Shaping a nanobody against a DUF3298 and DUF4163 domain-containing protein

A phenylalanine lies exposed on a beta strand of the target, with a run of acidic side chains on the strand beside it and a tyrosine close by. This mix of oily and charged surface belongs to a DUF3298 and DUF4163 domain-containing protein from Phaeodactylibacter sp., and the binder is a 113-residue nanobody.

Target sequence: MNNNRIIFFLLALAFAVGCRPGNKGNQETETQDGQEETPALAFEQQSFSRQSASCEQDSSHCAQVEADYPLAVAGPEEAVRRINDTLNAYLRVSLAVFSPTPEDIPASLDEVASDFLEEYEAIRAEEEDMAGSWGVDLDGEVLYQSDALASIRFSTFSYAGGAHPNSFDYLINFDARTGEVLRLADLVSDTARLKELAEVAFREAREMGPDESLSEAGFFWDGPFALPENYAMTEDGLYLLYNPYEVAAYVMGPTEFSISREQLAGLLKSY

Starting nanobody: QVQLQESGGGLVQAGGSLRLSCAASGNIFDRRAMGWYRQAPGKEREFVAAIIRAGLQLYADSVKGRFTISRDNAKNTVYLQMNSLKPEDTAVYYCASRTFWYWGQGTQVTVSS

Modelled complex:
Amino acid sequence: MNNNRIIFFLLALAFAVGCRPGNKGNQETETQDGQEETPALAFEQQSFSRQSASCEQDSSHCAQVEADYPLAVAGPEEAVRRINDTLNAYLRVSLAVFSPTPEDIPASLDEVASDFLEEYEAIRAEEEDMAGSWGVDLDGEVLYQSDALASIRFSTFSYAGGAHPNSFDYLINFDARTGEVLRLADLVSDTARLKELAEVAFREAREMGPDESLSEAGFFWDGPFALPENYAMTEDGLYLLYNPYEVAAYVMGPTEFSISREQLAGLLKSY
Amino acid sequence: QVQLQESGGGLVQAGGSLRLSCAASGNIFDRRAMGWYRQAPGKEREFVAAIIRAGLQLYADSVKGRFTISRDNAKNTVYLQMNSLKPEDTAVYYCASRTFWYWGQGTQVTVSS
């Protein structure tokens, strides 16, 4: 199974979600939200658990899908709706381990889980003496929350046989009042300057000197340094994450680091 | 940040057994899949076993049937029971969260012929 499919799907999904909000023709927030007592944004953990038919008879030949993740349960009405629509979409994409394209991902979490579990049972039916157990485990958390912003992490682990498991993190930043997804350009005023700071921090995280070739060290596939697809505002600053396979072979692993609020002084927008 | 500390390695003859332990600190042990990886001299680190939150155990083909992973959430501890050890199992064993990247300092296992 190719992990590049998951990366592409989530990037495309994020762009599609971003294209929706601009089609409303009027300032409905002006007409419906004139009160200063809007509830504060709040999250509660949800759980989801499904297992294959074989688990009841033999836990050593079993497939399971597990997820524990936050949803917004209080806050401005439109923000709660937008945040939860986005989180549910990321949840389905994260658990859709075998879906070949984004348009093939089922709209229901039960069906997404069933695809994984039924594939296990189909393989087991053909190769009875080779089937071990399979698992998908998603852990979601609110990384950081302020009056202006909420940052969510979905961390997914999966194993469906083969040489090694897979893991992938999504980091999503929300405007706490509107529920809109915040991109780097919404968080910092100068992304070119951010890129300069990020390359220094990347090199430090990977124990590289300023003049060492990134491509010779196995990073960025002969291309130039690029900012990661996943990032989050946190209490300490801007957290940046490159997933496995994003900029290097699997054995190199993810790269992660933070740029402190002090280092970002003058660059951070008002979030 | 999760801190991971492995113990229980040592020298053992082929056919013998060892039990490895991994003490985890941090506030999210019981919400994460945990695993064991190993690295032999001159080789890449390889997956051995994982256990997900619900207790499902996952194994690489090379250790299935011989090794058992378990967890004790009350003690924030993951175990690897290794039976029927072979010289090919000689390696430094690492406890890990999120696969290769959040692991301890490792514990040496040496299996003599």

Residues are numbered sequentially along each chain, not by an antibody scheme. Every structure here, and every effect on binding, is a computational judgement of a modelled interface, not a measurement.

The phenylalanine is the target's F157. At the start, the binder's A33, A50, I52 and L58 rest against it, its R31, R32 and R53 pair with the acidic strand (target D137, D139 and E141), and its CDR3 reaches the target's S167, D169 and E256. Mutations are always in the binder, and each design is compared with the parent, the best design so far.

The first design combines F29H, R98K and F100E, and is predicted to be beneficial. In CDR3, K98 keeps the arginine's salt bridge to target D169 and adds a hydrogen bond to target S155. Neither phenylalanine had a steady partner; H29 has none either, and E100 only grazes the target's H164 and Y250. The credit cannot be divided, and all three mutations pass into the parent.

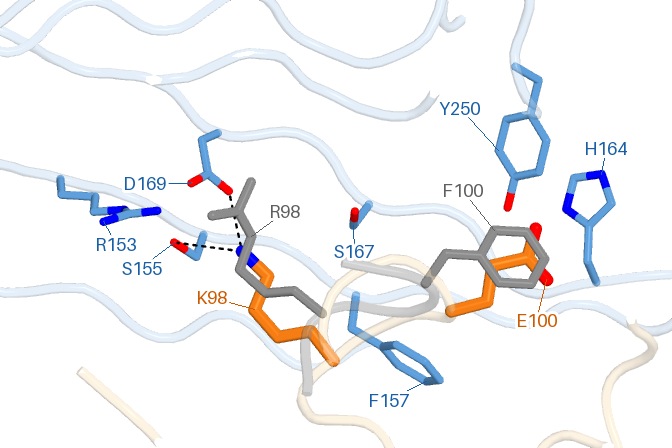
R98K and F100E near target S155, D169 and Y250, with old side chains gray, new ones orange and target residues blue. Dashes in these pictures mark polar contacts in a single prediction; the discussion ignores those that don't recur across predictions.

W101R, also in CDR3, is predicted to strengthen binding. The tryptophan lay against the target's P244, Y250, G253 and P254. Arginine still touches P254 and forms salt bridges with target D169 and E256, which probably outweigh the nearby positive charge of target R153. R101 is carried forward.

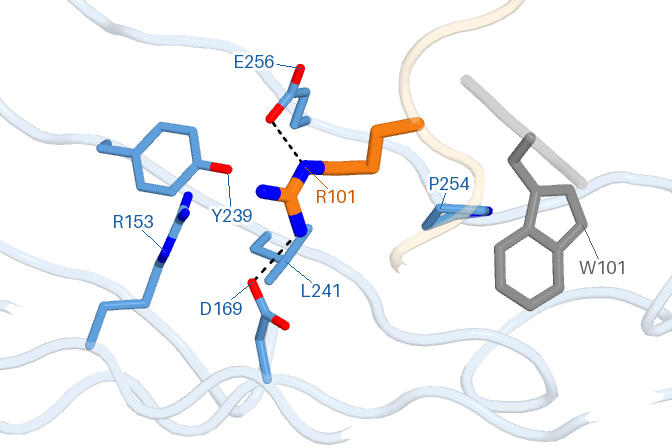
W101R near target R153, D169 and E256, with the old binder laid onto the new pose.

With A33V in CDR1 and R53G in CDR2, the modelled interface improves. The larger valine packs against target D137 and F157, where alanine only brushed D137. Glycine gives up salt bridges to target E66 and D137, but its backbone hydrogen-bonds to D137, and the binder's R32 now pairs with that aspartate. A closer fit may repay the lost charge. Both mutations join the parent.

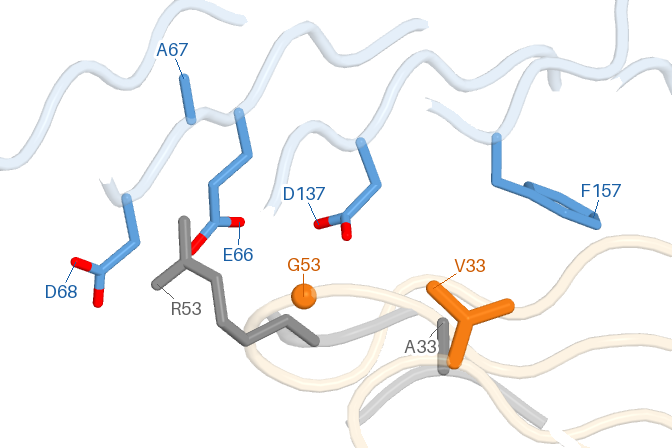
R53G and A33V beside target E66, D137 and F157.

L56Y, L58I and R101N together are expected to hurt. Y56 touches target Q64 much as leucine did, but I58 loses target S133 and F157, and the uncharged N101 forms neither of arginine's salt bridges. Either loss could be responsible, and the parent stands.

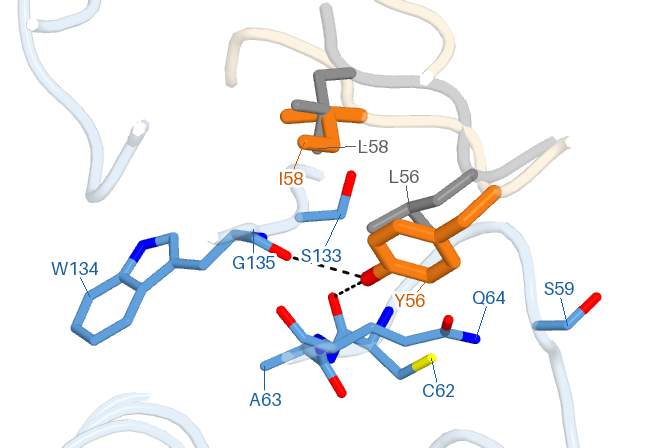
L58I and L56Y near target Q64, S133 and W134.

The CDR2 pair L56F and Y59R is predicted to be neutral. F56 spreads from target Q64 onto C62, A63 and S133, while position 59 stays at the fringe. The binder's G53 and A54 lose their backbone hydrogen bonds, perhaps cancelling the extra packing. Neither mutation is kept.

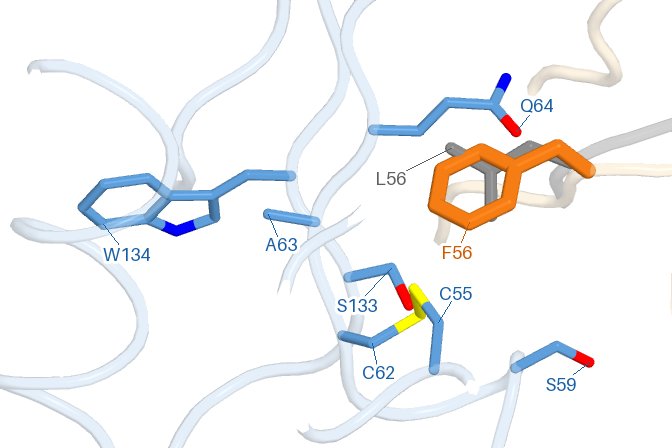
L56F beside target C62, A63, Q64 and S133.

H29K with L56I is predicted to be strongly deleterious. In the current parent, H29 hydrogen-bonds to target D139 and lies against E141. Lysine makes a salt bridge to D139 instead, and I56 adds target C62 and A63 to its contact with Q64. These contacts do not explain the drop, though the lost backbone bonds of binder G53 and A54 may contribute.

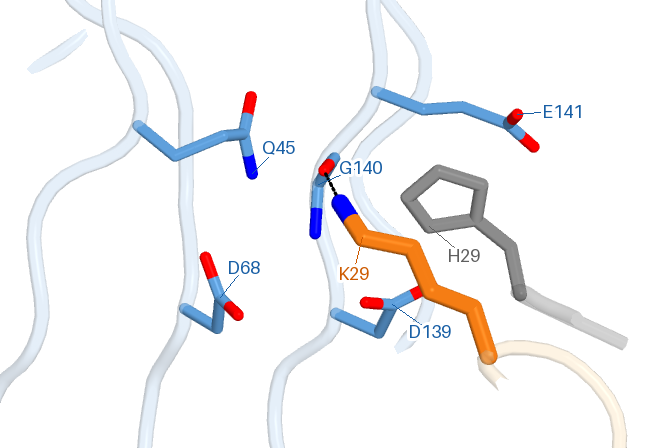
H29K near target D139, G140 and E141.

Pairing L56I with K98I is predicted to weaken binding severely. The complex cannot be modelled with confidence, so there are no new contacts to read. Isoleucine cannot reproduce K98's hydrogen bond to target S155, but L56I, shared with the previous design, is also a suspect.

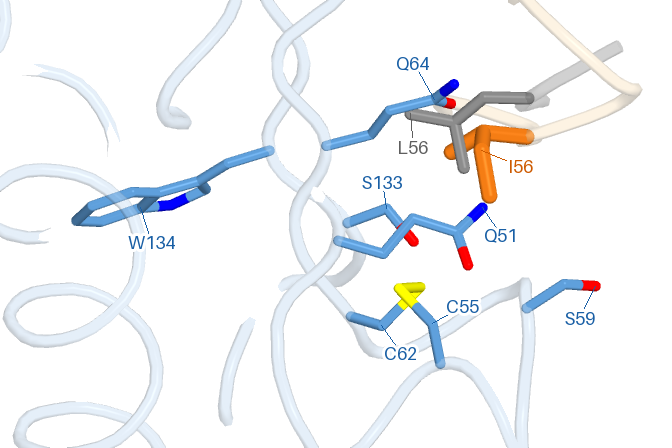
L56I with target C62, Q64 and S133.

R32I, alone in CDR1, is predicted to be harmful. Arginine bridges target D68 and D137 and lies along D139, whereas isoleucine finds no lasting partner. The binder's H29 and D30 lose contacts too. This acidic patch evidently suits a long, positive side chain, so R32 stays.

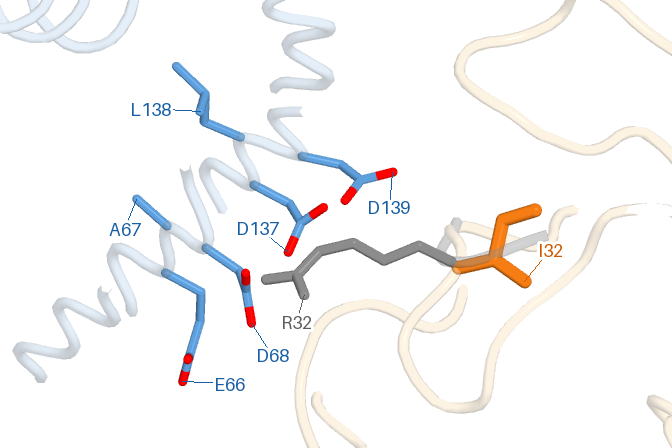
R32I facing target D68, D137 and D139.

Under H29Y and R101D, the modelled interface deteriorates sharply. Tyrosine loses histidine's hold on target D139 and E141. D101 touches only target P254, and replaces arginine's salt bridges with a charge likely to repel target D169 and E256. Both mutations may contribute, and both are discarded.

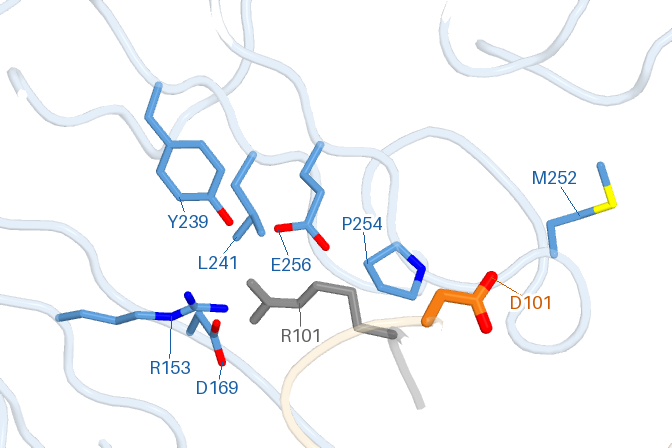
R101D near target D169, P254 and E256.

The combination of G53V, R101S and Y102I is expected to hurt. Valine loses glycine's backbone bond to target D137. S101 hydrogen-bonds to target E256 but cannot form salt bridges, and I102 lacks the hydroxyl with which tyrosine bonded to E256. With polar contacts lost at each position, no one mutation can be blamed.

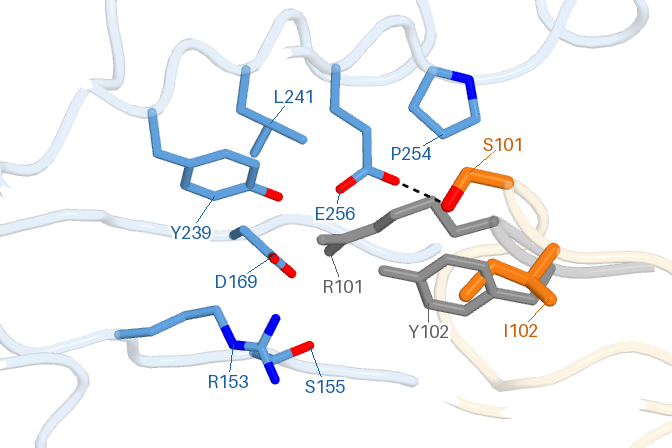
R101S and Y102I near target D169, P254 and E256.

L58I by itself is predicted to weaken binding. Leucine spans the target's S133, W134, G135, F157 and Y159, while isoleucine keeps only F157 and Y159. The two are isomers, so shape is the likely cause: branching nearer the backbone seems to fit this surface less well. L58 remains.

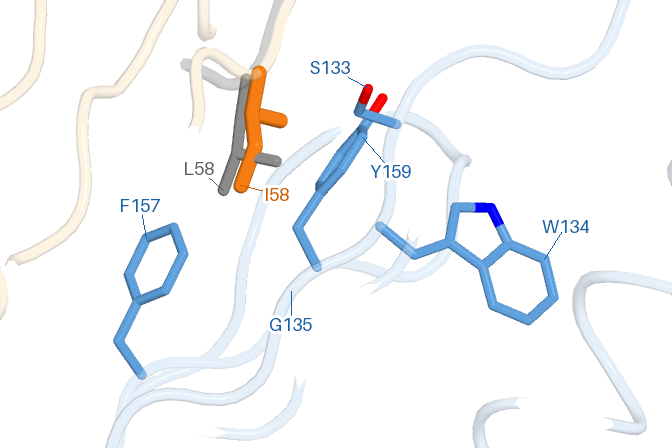
L58I against target W134, G135, F157 and Y159.

Y59Q is predicted to be harmless, though no gain. Glutamine, like tyrosine, only skims target Y159, which suggests that this side chain contributes little. The parent is unchanged.

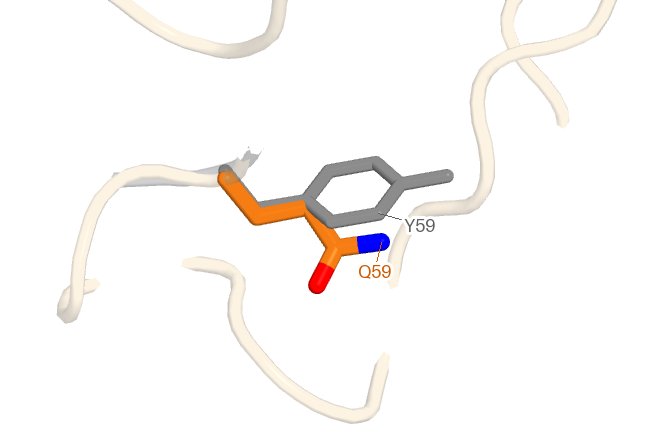
Y59Q, with no target residue close enough to be drawn.

A design with L58M, Y59R and Y102T is predicted to be very harmful. Methionine keeps leucine's partners except target S133, R59 remains peripheral, and T102 loses the bond to target E256. Since Y59R appeared earlier in a neutral design, positions 58 and 102 are the likelier causes.

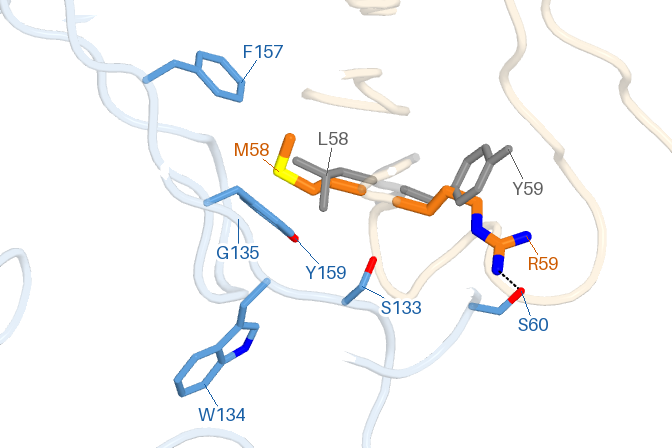
L58M and Y59R near target S133, W134 and Y159.

L56Q, L58W and Y102F are expected to hurt badly. Q56 gains a hydrogen bond to target Q64, but F102, without a hydroxyl, loses the one to target E256. W58 no longer touches target W134, and the binder's I52 comes away from target G135 and F157, possibly crowded by the larger ring. None is retained.

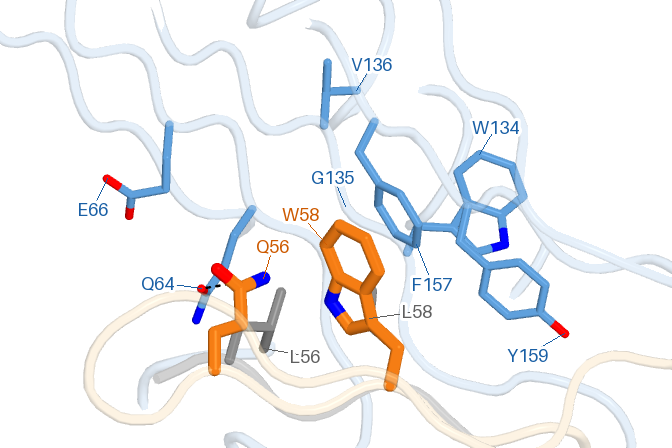
L58W and L56Q near target Q64, G135 and F157.

L58F with Y59F is predicted to be deleterious. F58 touches the same target residues as leucine, and F59 is as marginal as tyrosine. The losses lie nearby: binder V33 and G53 lose contacts with target D137, and binder I52 with target G135. The bulkier residue at 58 may displace its neighbours. The parent stands.

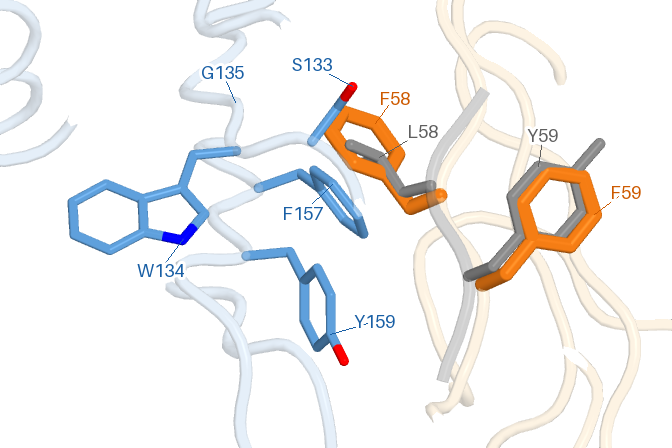
L58F and Y59F near target W134, F157 and Y159.

K98G and T99G, in CDR3, are predicted to be helpful. G98 gives up the hydrogen bond to target S155 but removes a positive charge from beside target R153, and G99 only grazes target S167, where threonine packed. Elsewhere, binder N27 gains a hydrogen bond to target E141, and binder Y37 meets target P165. Less repulsion or a more flexible loop may let the nanobody settle. Both mutations are kept.

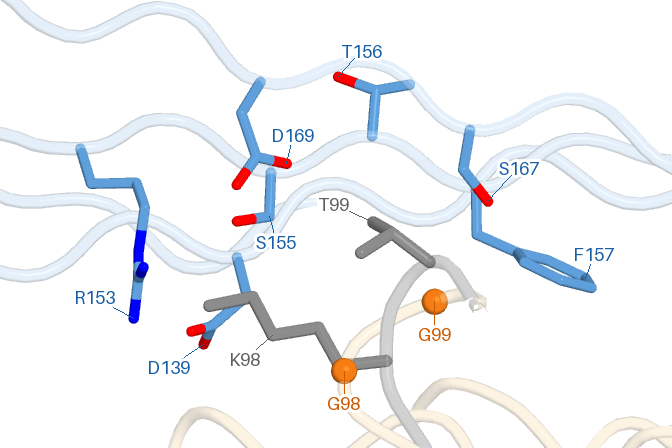
T99G and K98G near target R153, S155 and S167.

This design is the best overall, with a confidently modelled interface and predicted binding far better than at the start. It carries F29H, A33V, R53G, R98G, T99G, F100E and W101R.

Final nanobody: QVQLQESGGGLVQAGGSLRLSCAASGNIHDRRVMGWYRQAPGKEREFVAAIIGAGLQLYADSVKGRFTISRDNAKNTVYLQMNSLKPEDTAVYYCASGGERYWGQGTQVTVSS

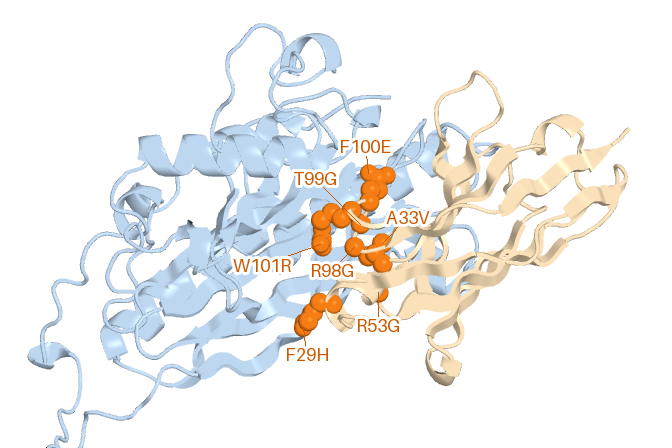
The whole final complex, with the target pale blue, the binder pale orange and side chains that differ from the start as orange spheres.

For this target, the predictions favor a snug hydrophobic centre flanked by well-placed charges. The binder's V33, A50 and I52 cover target F157, and leucine at 58 fits the surface around target G135 and Y159. Arginine at 32 serves target D68 and D137, and arginine at 101 serves the region of target D169 and E256. These positions have the clearest support, because 32, 58 and 101 were each changed alone.

On evidence from combined mutations, the predictions also favor histidine at 29 against target D139, glutamate at 100 bonding to target Y250, tyrosine at 102 bonding to target E256, and glycine at 53, 98 and 99. Position 59 appears tolerant. They argue against beta-branched or bulky residues at 58, against removing the positive charge at 32 or 101 and, less certainly, against isoleucine at 56 or losing the hydroxyl at 102.